# Reading a nanobody interface on a putative thioesterase

The surface this binder covers is mostly loop, flanked by a bit of helix and a short stretch of strand. It offers a proline and a leucine to pack against, along with several acidic side chains. It belongs to a putative thioesterase from Actinomycetes, and the binder is a nanobody of 113 residues.

Target sequence: MTKLVCLHHAGGNTSVFRQWAQYAPPGLELMPVALPTSSNSGRSRLHRSTEELIPALAADLERDVGDDFVLFGKSMGGLLAYLLTRHFEQHSARRPKVLAIAAFGAPHVPWGDFAAGHDDDALMTRLHAIGGIPDWLIQHPSWVRPFLGLMRDDARMCAEYRHIPQELPLSVPVRVFAGDRDPLVPRDAFDRWGEVGEDVKVTFLRGGHYLVSEDFGLLRQAIFSLALHGRPPACSIPTVKSSAAQPGSSSISPSVAADQGRVDQSCRQL

Starting nanobody: DVQLQASGGGSVQAGGSLRLSCVASQNVSSFKNLGWYRQVPGSQRERVALILLGRTYYAGSVEGRFTISRDNAKNSIYLQMNNLKPEDSAVYYCRALGDDDYWGQGTQVTVSS

The predicted pose of the binder on its target:
């Protein structure tokens, strides 16, 4: 049983991976990671820096992951997954088979605080504009506002991260997935992942920072293949080509099968 | 499609030297990641030396004793191994990694005490 450790984006929680658990193939177990919160309200983080958080997460994971696991992180979760991989390479007999990153630029490229300088209404508007808050939820700001504190804590932690140059590049394979229209992470920040690992590949998918639903299925399929096989399938994770005239608003499956005869035959063997 | 041919292995006494060579069928200058790895039976393959984006990296166990280099004119990657120890005994594989991942067939190094 391979374990896929999933680290959520800033302000998120384990529920962002609930749908993925429904699609988990045989031999794969999803392990969504909850970030510790204060015991009183659950509305603030227990650890406010990566220096405090990473050892605590690594200790918990060491008890639970066994010898066959993959680390996946999206956005902030990408930074955490990277730092956990470093921690495992430095302090453990175990290490992940693959480090999978979505929507996070190379860790030595500075990252700004998305939430800084914005009151709650402005922050909700910004998050909605980039796809972080869905249309139905933005209509209920009183449901969102109590959790903006977690978003601010997480964004600050990422912005305050100070990358320390590493003597050796990561030996764990790194697979980076980026939205081709991500407004928060410049393209060169994704490309520079090649400077921090010996085996790095960057794939661009159609989408923004949160890799909306049709591209989320493609991301899910890619991550599941990495977890089971240690590599993306040769043909089941297509680089997005421009032939799609409309946004993919339907379920995730149809966009993968645009050229069915070729894709179906060549991808099954991975 | 790139083929890598490893050679230069053999038997040597502890304290001795060997020079491994790896000849590529195509330009090594197009690869940003060139390396030497080794494997002892029953163990995972381990990174020994690496050229990544023009910088060299070495495993701690070989630093100061081994030197990786390349000769683009000869499409070759080298590993100069000095002051060899019995624990250096392994099959050594060269690797060229870019969009695709290419491995040599391996060359045996045996260091006797």
């Amino acid at each position: 049983m391979t374990k896929l450790v999933c680290l959520h984006h800033a302000g998120g929680n384990t529920s962002v991976f609930r749908q993925w658990a429904q699609y988990a193939p045989p031999g794969l177990e999803l392990m969504p990671v909850a970030l510790p919160t204060s015991s009183n309200s659950g509305r603030s983080r227990l650890h406010r820096s990566t220096e405090e958080l990473i050892p605590a997460l690594a200790a918990d994971l060491e008890r639970d992951v066994g010898d066959d696991f993959v680390l996946f992180g999206k956005s902030m979760g990408g930074l955490l997954a990277y730092l956990l991989t470093r921690h495992f390479e430095q302090h453990s007999a175990r290490r992940p088979k693959v480090l999978a990153i979505a929507a996070f630029g190379a860790p030595h490229v500075p990252w700004g605080d998305f939430a800084a300088g914005h009151d709650d209404d402005a922050l909700m508007t910004r998050l909605h504009a980039i796809g972080g808050i869905p249309d139905w939820l933005i209509q209920h700001p009183s449901w969102v506002r109590p959790f903006l504190g977690l978003m601010r804590d997480d964004a600050r932690m990422c912005a305050e991260y100070r990358h320390i140059p590493q003597e050796l590049p990561l030996s764990v394979p790194v697979r980076v997935f980026a939205g081709d229209r991500d407004p928060l992470v410049p393209r060169d920040a994704f490309d520079r992942w090649g400077e921090v690992g010996e085996d790095v590949k960057v794939t661009f998918l159609r989408g923004g920072h949160y890799l909306v639903s049709e591209d989320f299925g493609l991301l899910r399929q890619a991550i599941f293949s990495l977890a089971l096989h240690g590599r993306p399938p040769a043909c089941s994770i297509p680089t997005v080509k421009s032939s799609a005239a409309q946004p993919g608003s339907s379920s995730i499956s149809p966009s993968v099968a645009a050229d069915q005869g070729r894709v179906d035959q060549s991808c099954r063997q991975l | 499609d790139v083929q890598l041919q490893a050679s230069g292995g053999g038997s040597v006494q502890a304290g001795g030297s060997l020079r491994l060579s790896c000849v590529a069928s195509q330009n090594v200058s197009s690869f940003k990641n060139l390396g030497w790895y080794r494997q002892v039976p029953g163990s995972q393959r381990e990174r020994v030396a690496l050229i990544l984006l023009g910088r060299t990296y070495y495993a701690g166990s070989v630093e100061g004793r081994f030197t990786i280099s390349r000769d683009n004119a000869k499409n070759s990657i080298y590993l100069q191994m000095n002051n060899l120890k019995p624990e250096d005994s392994a099959v050594y594989y060269c690797r060229a990694l870019g969009d695709d991942d290419y491995w040599g067939q391996g060359t045996q190094v045996t260091v006797s005490s």

Residues are numbered sequentially along each chain, not by an antibody scheme. Every structure and every verdict on binding here is computed, not measured.

At the start, the nanobody's R47, L52 and Y57 gather around P169 in one target loop. In a second target loop, E198 takes a hydrogen bond from the binder's Y37 and salt bridges from its R47 and R95. Each mutant is made from the running best, initially the starting nanobody, and is compared with it.

## L53→F and D99→T

Is predicted binding diminished in the mutant carrying L53→F and D99→T? Yes, it is diminished.

The binder's L53, in CDR2, packs on the target's helical E195, while D99, in CDR3, makes a backbone hydrogen bond to the target's K201. The mutant cannot be placed reliably on the target. The ring may be too bulky, or threonine may reshape CDR3, but the two effects cannot be separated. Neither substitution is kept.

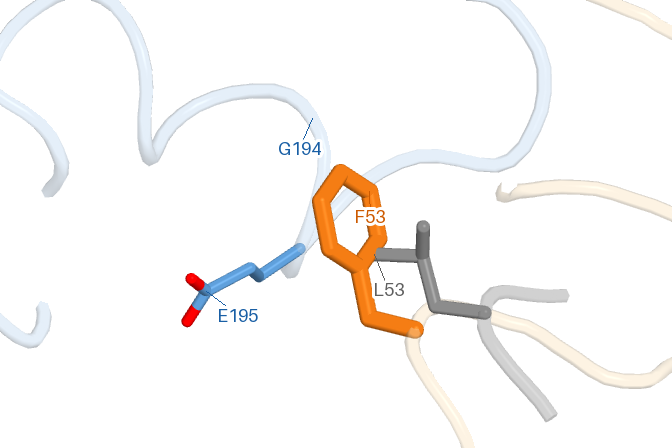
L53→F near the target's G194 and E195, with the old side chain gray, the new one orange and target residues blue. Each close-up shows one of several predicted models, with close polar atoms joined by dashes; the discussion ignores those that don't recur across predictions.

## N33→D and L50→Q

Do N33→D and L50→Q together help, hurt or make no difference? They are predicted to hurt.

The binder's N33, in CDR1, hydrogen-bonds to the backbone of the target's E198, and L50, in CDR2, just grazes the target's P169 and E198. No dependable pose emerges for the mutant. Aspartate brings negative charge toward an acidic loop and glutamine makes a greasy spot polar, so either could be responsible. Both are dropped.

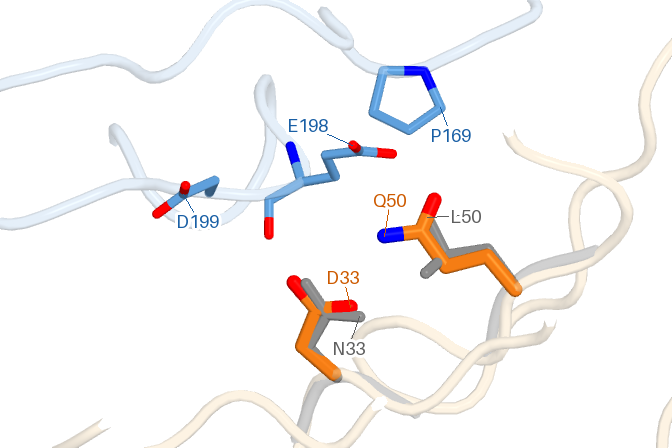
N33→D and L50→Q laid onto the earlier design's pose, beside the target's P169, E198 and D199.

## G54→D

Is G54→D affinity-enhancing, affinity-reducing or affinity-neutral? It is predicted to be affinity-enhancing.

This CDR2 position makes no lasting contact with the target as either residue, so contacts do not explain the gain. Replacing a flexible glycine might steady the loop. The mutant becomes the running best.

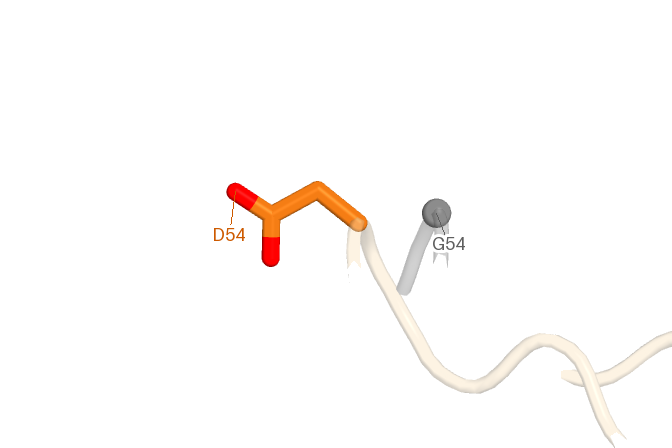
G54→D, with no target residue close enough to be drawn.

## Y57→W

Does Y57→W diminish modelled binding? Yes, by a large margin.

The binder's Y57, in CDR2, lays its ring against the target's L168 and P169, and aromatic rings are good partners for proline. With tryptophan, the complex has no trustworthy pose, which suggests that the larger double ring does not fit here. Tyrosine stays.

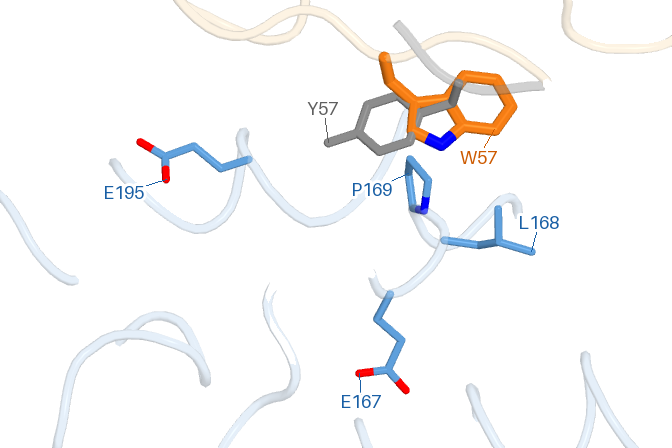
Y57→W near the target's E167, L168, P169 and E195.

## L52→F

How would you rate L52→F: helpful, harmful or neutral? The prediction is that it hurts.

The binder's L52, in CDR2, packs on the target's P169. Phenylalanine keeps that contact and also reaches the target's E195 and G197. Nearby, the binder's R47 gains packing on the target's L168, and its L50 and N33 on E198, although N33 loses its hydrogen bond. More contact need not mean a better fit, and the ring may be nudging its neighbours out of place. Leucine stays.

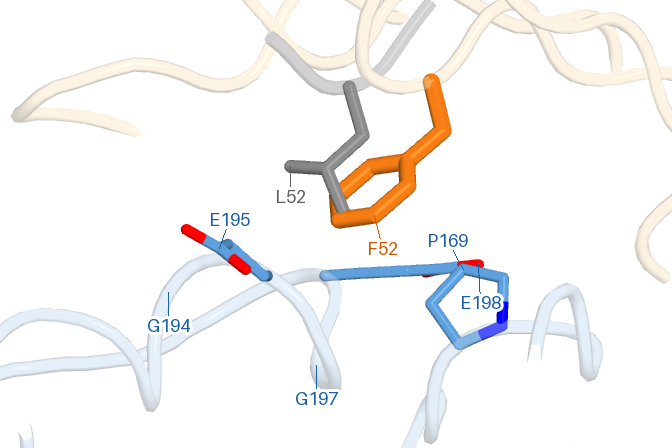
L52→F among the target's P169, G194, E195, G197 and E198.

## N33→A

Would you class N33→A as enhancing, reducing or neutral for affinity? It is computed to be strongly enhancing.

Alanine gives up the binder's hydrogen bond to the backbone of the target's E198 and only brushes that residue. Meanwhile, the binder's L50 now packs on E198. A plausible reading is that a smaller side chain lets the target loop settle against the nanobody, and that this is worth more than the lost bond. The mutant, which retains D54, is the new running best.

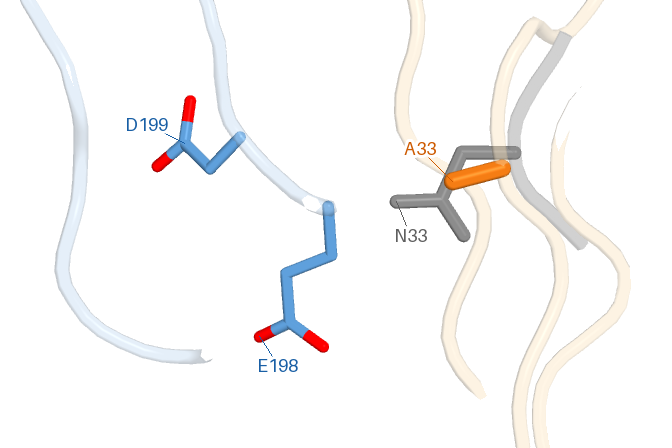
N33→A beside the target's E198 and D199.

## A33→V and L97→D

Is binding expected to diminish with A33→V and L97→D? Yes, sharply.

Valine at binder position 33 packs on the target's E198, which alanine hardly touches. In CDR3, the binder's L97 packs on the target's D199, a contact that aspartate loses. The binder's R47 gains a salt bridge to the target's E89 and packing on L168, and its L53 reaches the target's G194, yet these do not compensate. Crowding at 33 and charge repulsion at 97 are both plausible, and neither is tested alone. Both substitutions are dropped.

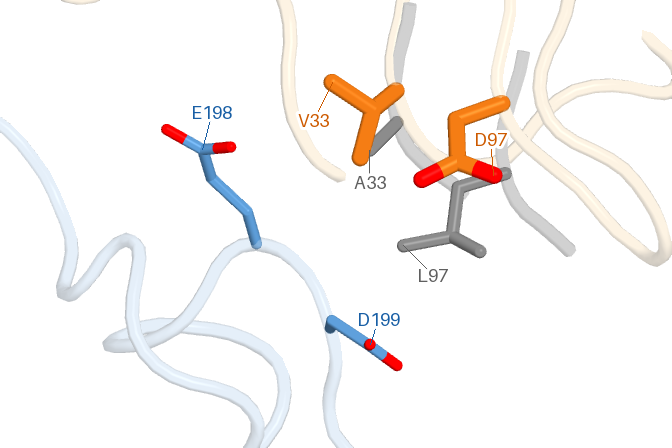
L97→D and A33→V next to the target's E198 and D199.

## V28→I and R55→K

Does the pairing of V28→I with R55→K help, hurt or leave things level? It is predicted to help.

Both substitutions are conservative, one in CDR1 and one in CDR2, and neither position holds a steady contact with the target before or after. The contacts offer no explanation, and the credit cannot be divided. Both are carried into the new running best.

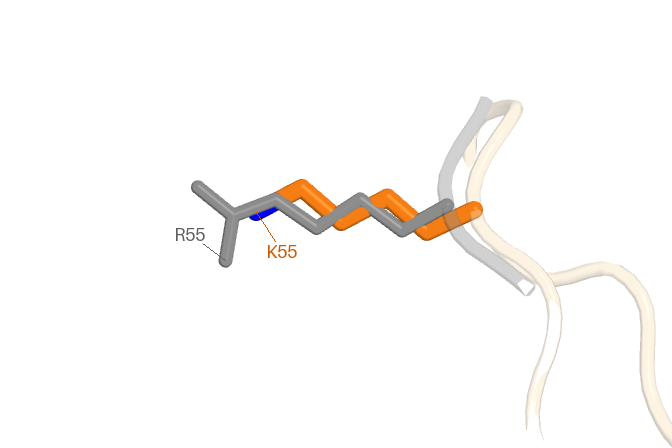
R55→K, with no target residue near enough to be drawn.

## Y58→F

Which category suits Y58→F: affinity-enhancing, affinity-reducing or affinity-neutral? It is modelled as about neutral.

Either ring at this CDR2 position only skims the target's L168, so the tyrosine hydroxyl seems to contribute little. The running best keeps Y58.

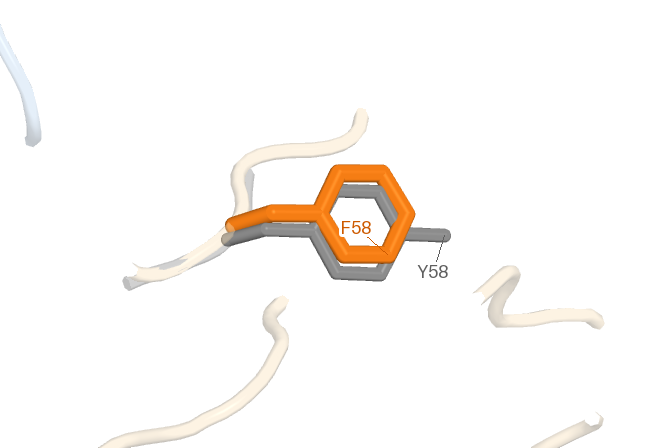
Y58→F, with no target residue within drawing range.

## L50→Y

Is predicted binding diminished in the L50→Y mutant? Yes, greatly.

In the running best, the binder's L50 packs on both P169 and E198, bridging the two target loops. With tyrosine, no convincing pose is found. A long, rigid side chain with a polar tip probably cannot be accommodated between them. Leucine stays.

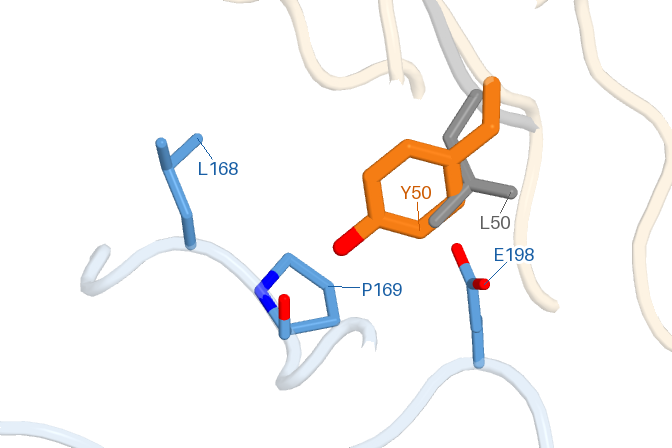
L50→Y laid onto the earlier design's pose, with the target's L168, P169 and E198.

## L52→F and D99→E

Rate L52→F combined with D99→E: does it help, hurt or do neither? It is predicted to hurt badly.

The binder's F52 spreads beyond the target's P169 to E195, G197 and E198, and the binder's L50 loses its packing on P169. E99 preserves the backbone hydrogen bond to the target's K201, and the binder's K32 gains a bond to the backbone of the target's G194. Phenylalanine is unfavorable alone in an earlier background, so it may contribute here, but the share due to D99→E is unknown. Neither is kept.

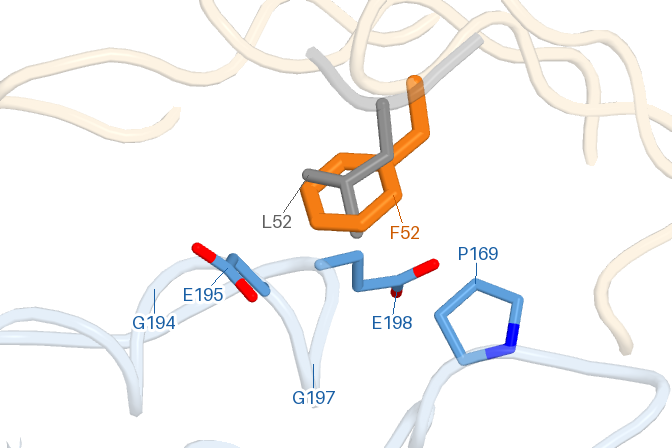
L52→F in this double mutant, among the target's P169, G194, E195, G197 and E198.

## L52→I

Is L52→I likely to enhance affinity, reduce it or leave it alone? The computed affinity is much reduced.

Isoleucine still packs on the target's P169 and adds E198. The binder's R47, L53 and G60 gain contacts with the target's L168, G194 and E167, respectively. However, the binder's L50 comes off the target's E198, and its Y57 comes off L168. Isoleucine matches leucine in size but branches nearer the backbone, so shape appears to matter here. The substitution is dropped.

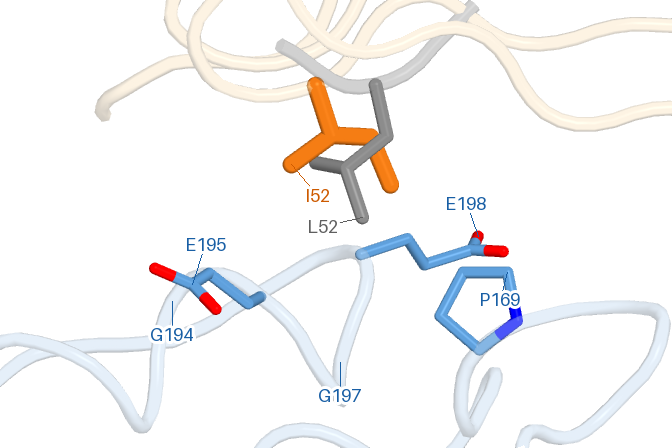
L52→I among the target's P169, G194, E195, G197 and E198.

## L50→F

Does L50→F diminish expected binding? Yes, severely.

Phenylalanine at binder position 50 keeps the packing on the target's P169 but loses E198. Since this ring fares poorly even without tyrosine's hydroxyl, aromatic bulk or shape is the likely problem for both. Leucine stays.

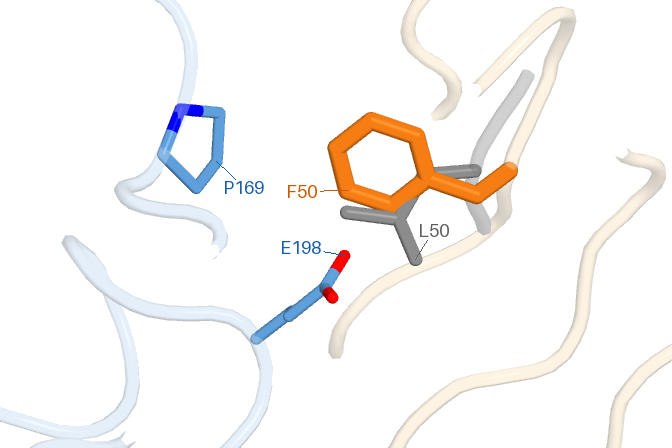
L50→F beside the target's P169 and E198.

## L52→V and Y57→H

Are L52→V and Y57→H together a help, a hindrance or neutral? They are predicted to be a hindrance.

The binder's V52 trades the target's P169 for E198, and H57 holds P169 but lets go of L168. The binder's R47 gains packing on the target's L168 and S171, and its L53 on G194. At the same time, its L50 loses E198 and its D99 loses the bond to K201. The smaller side chains may let the interface slip, though neither can be singled out. Neither is kept.

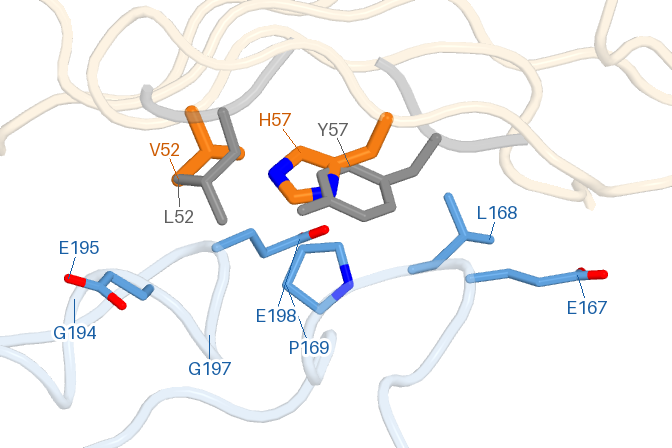
L52→V and Y57→H, with target residues including L168, P169, E195 and E198.

## The resulting design

The best design overall carries V28→I, N33→A, G54→D and R55→K. It has a confidently modelled interface and is predicted to bind far better than the start.

Final nanobody: DVQLQASGGGSVQAGGSLRLSCVASQNISSFKALGWYRQVPGSQRERVALILLDKTYYAGSVEGRFTISRDNAKNSIYLQMNNLKPEDSAVYYCRALGDDDYWGQGTQVTVSS

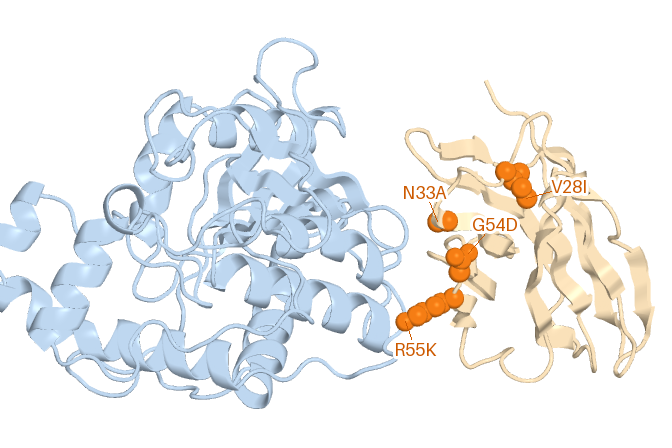
The whole final complex, with the target pale blue, the binder pale orange and the side chains that differ from the start as orange spheres.

## What this target wants from a binder

The predictions favor a close fit around the target's P169 and E198. On the binder, that means leucine at 50 and 52, tyrosine at 57 and a small alanine at 33. The substitutions at 28, 54 and 55 accompany predicted gains without steady target contact, for reasons that remain unclear.

The binder's Y37, R47 and R95 supply a hydrogen bond and positive charge to the target's E198, with R95 also pairing with D199. They are never varied, so their importance is inferred from the structure. The binder's L53, L97 and D99 backbone hold the target's E195, D199 and K201, respectively, but are changed only in double mutants.

The predictions disfavor aromatic rings at binder positions 50 and 52, isoleucine at 52 and tryptophan at 57. More tentatively, they disfavor new acidic side chains facing the target's E198 and D199. On this surface, preserving the modelled packing across both loops seems to matter more than adding contacts.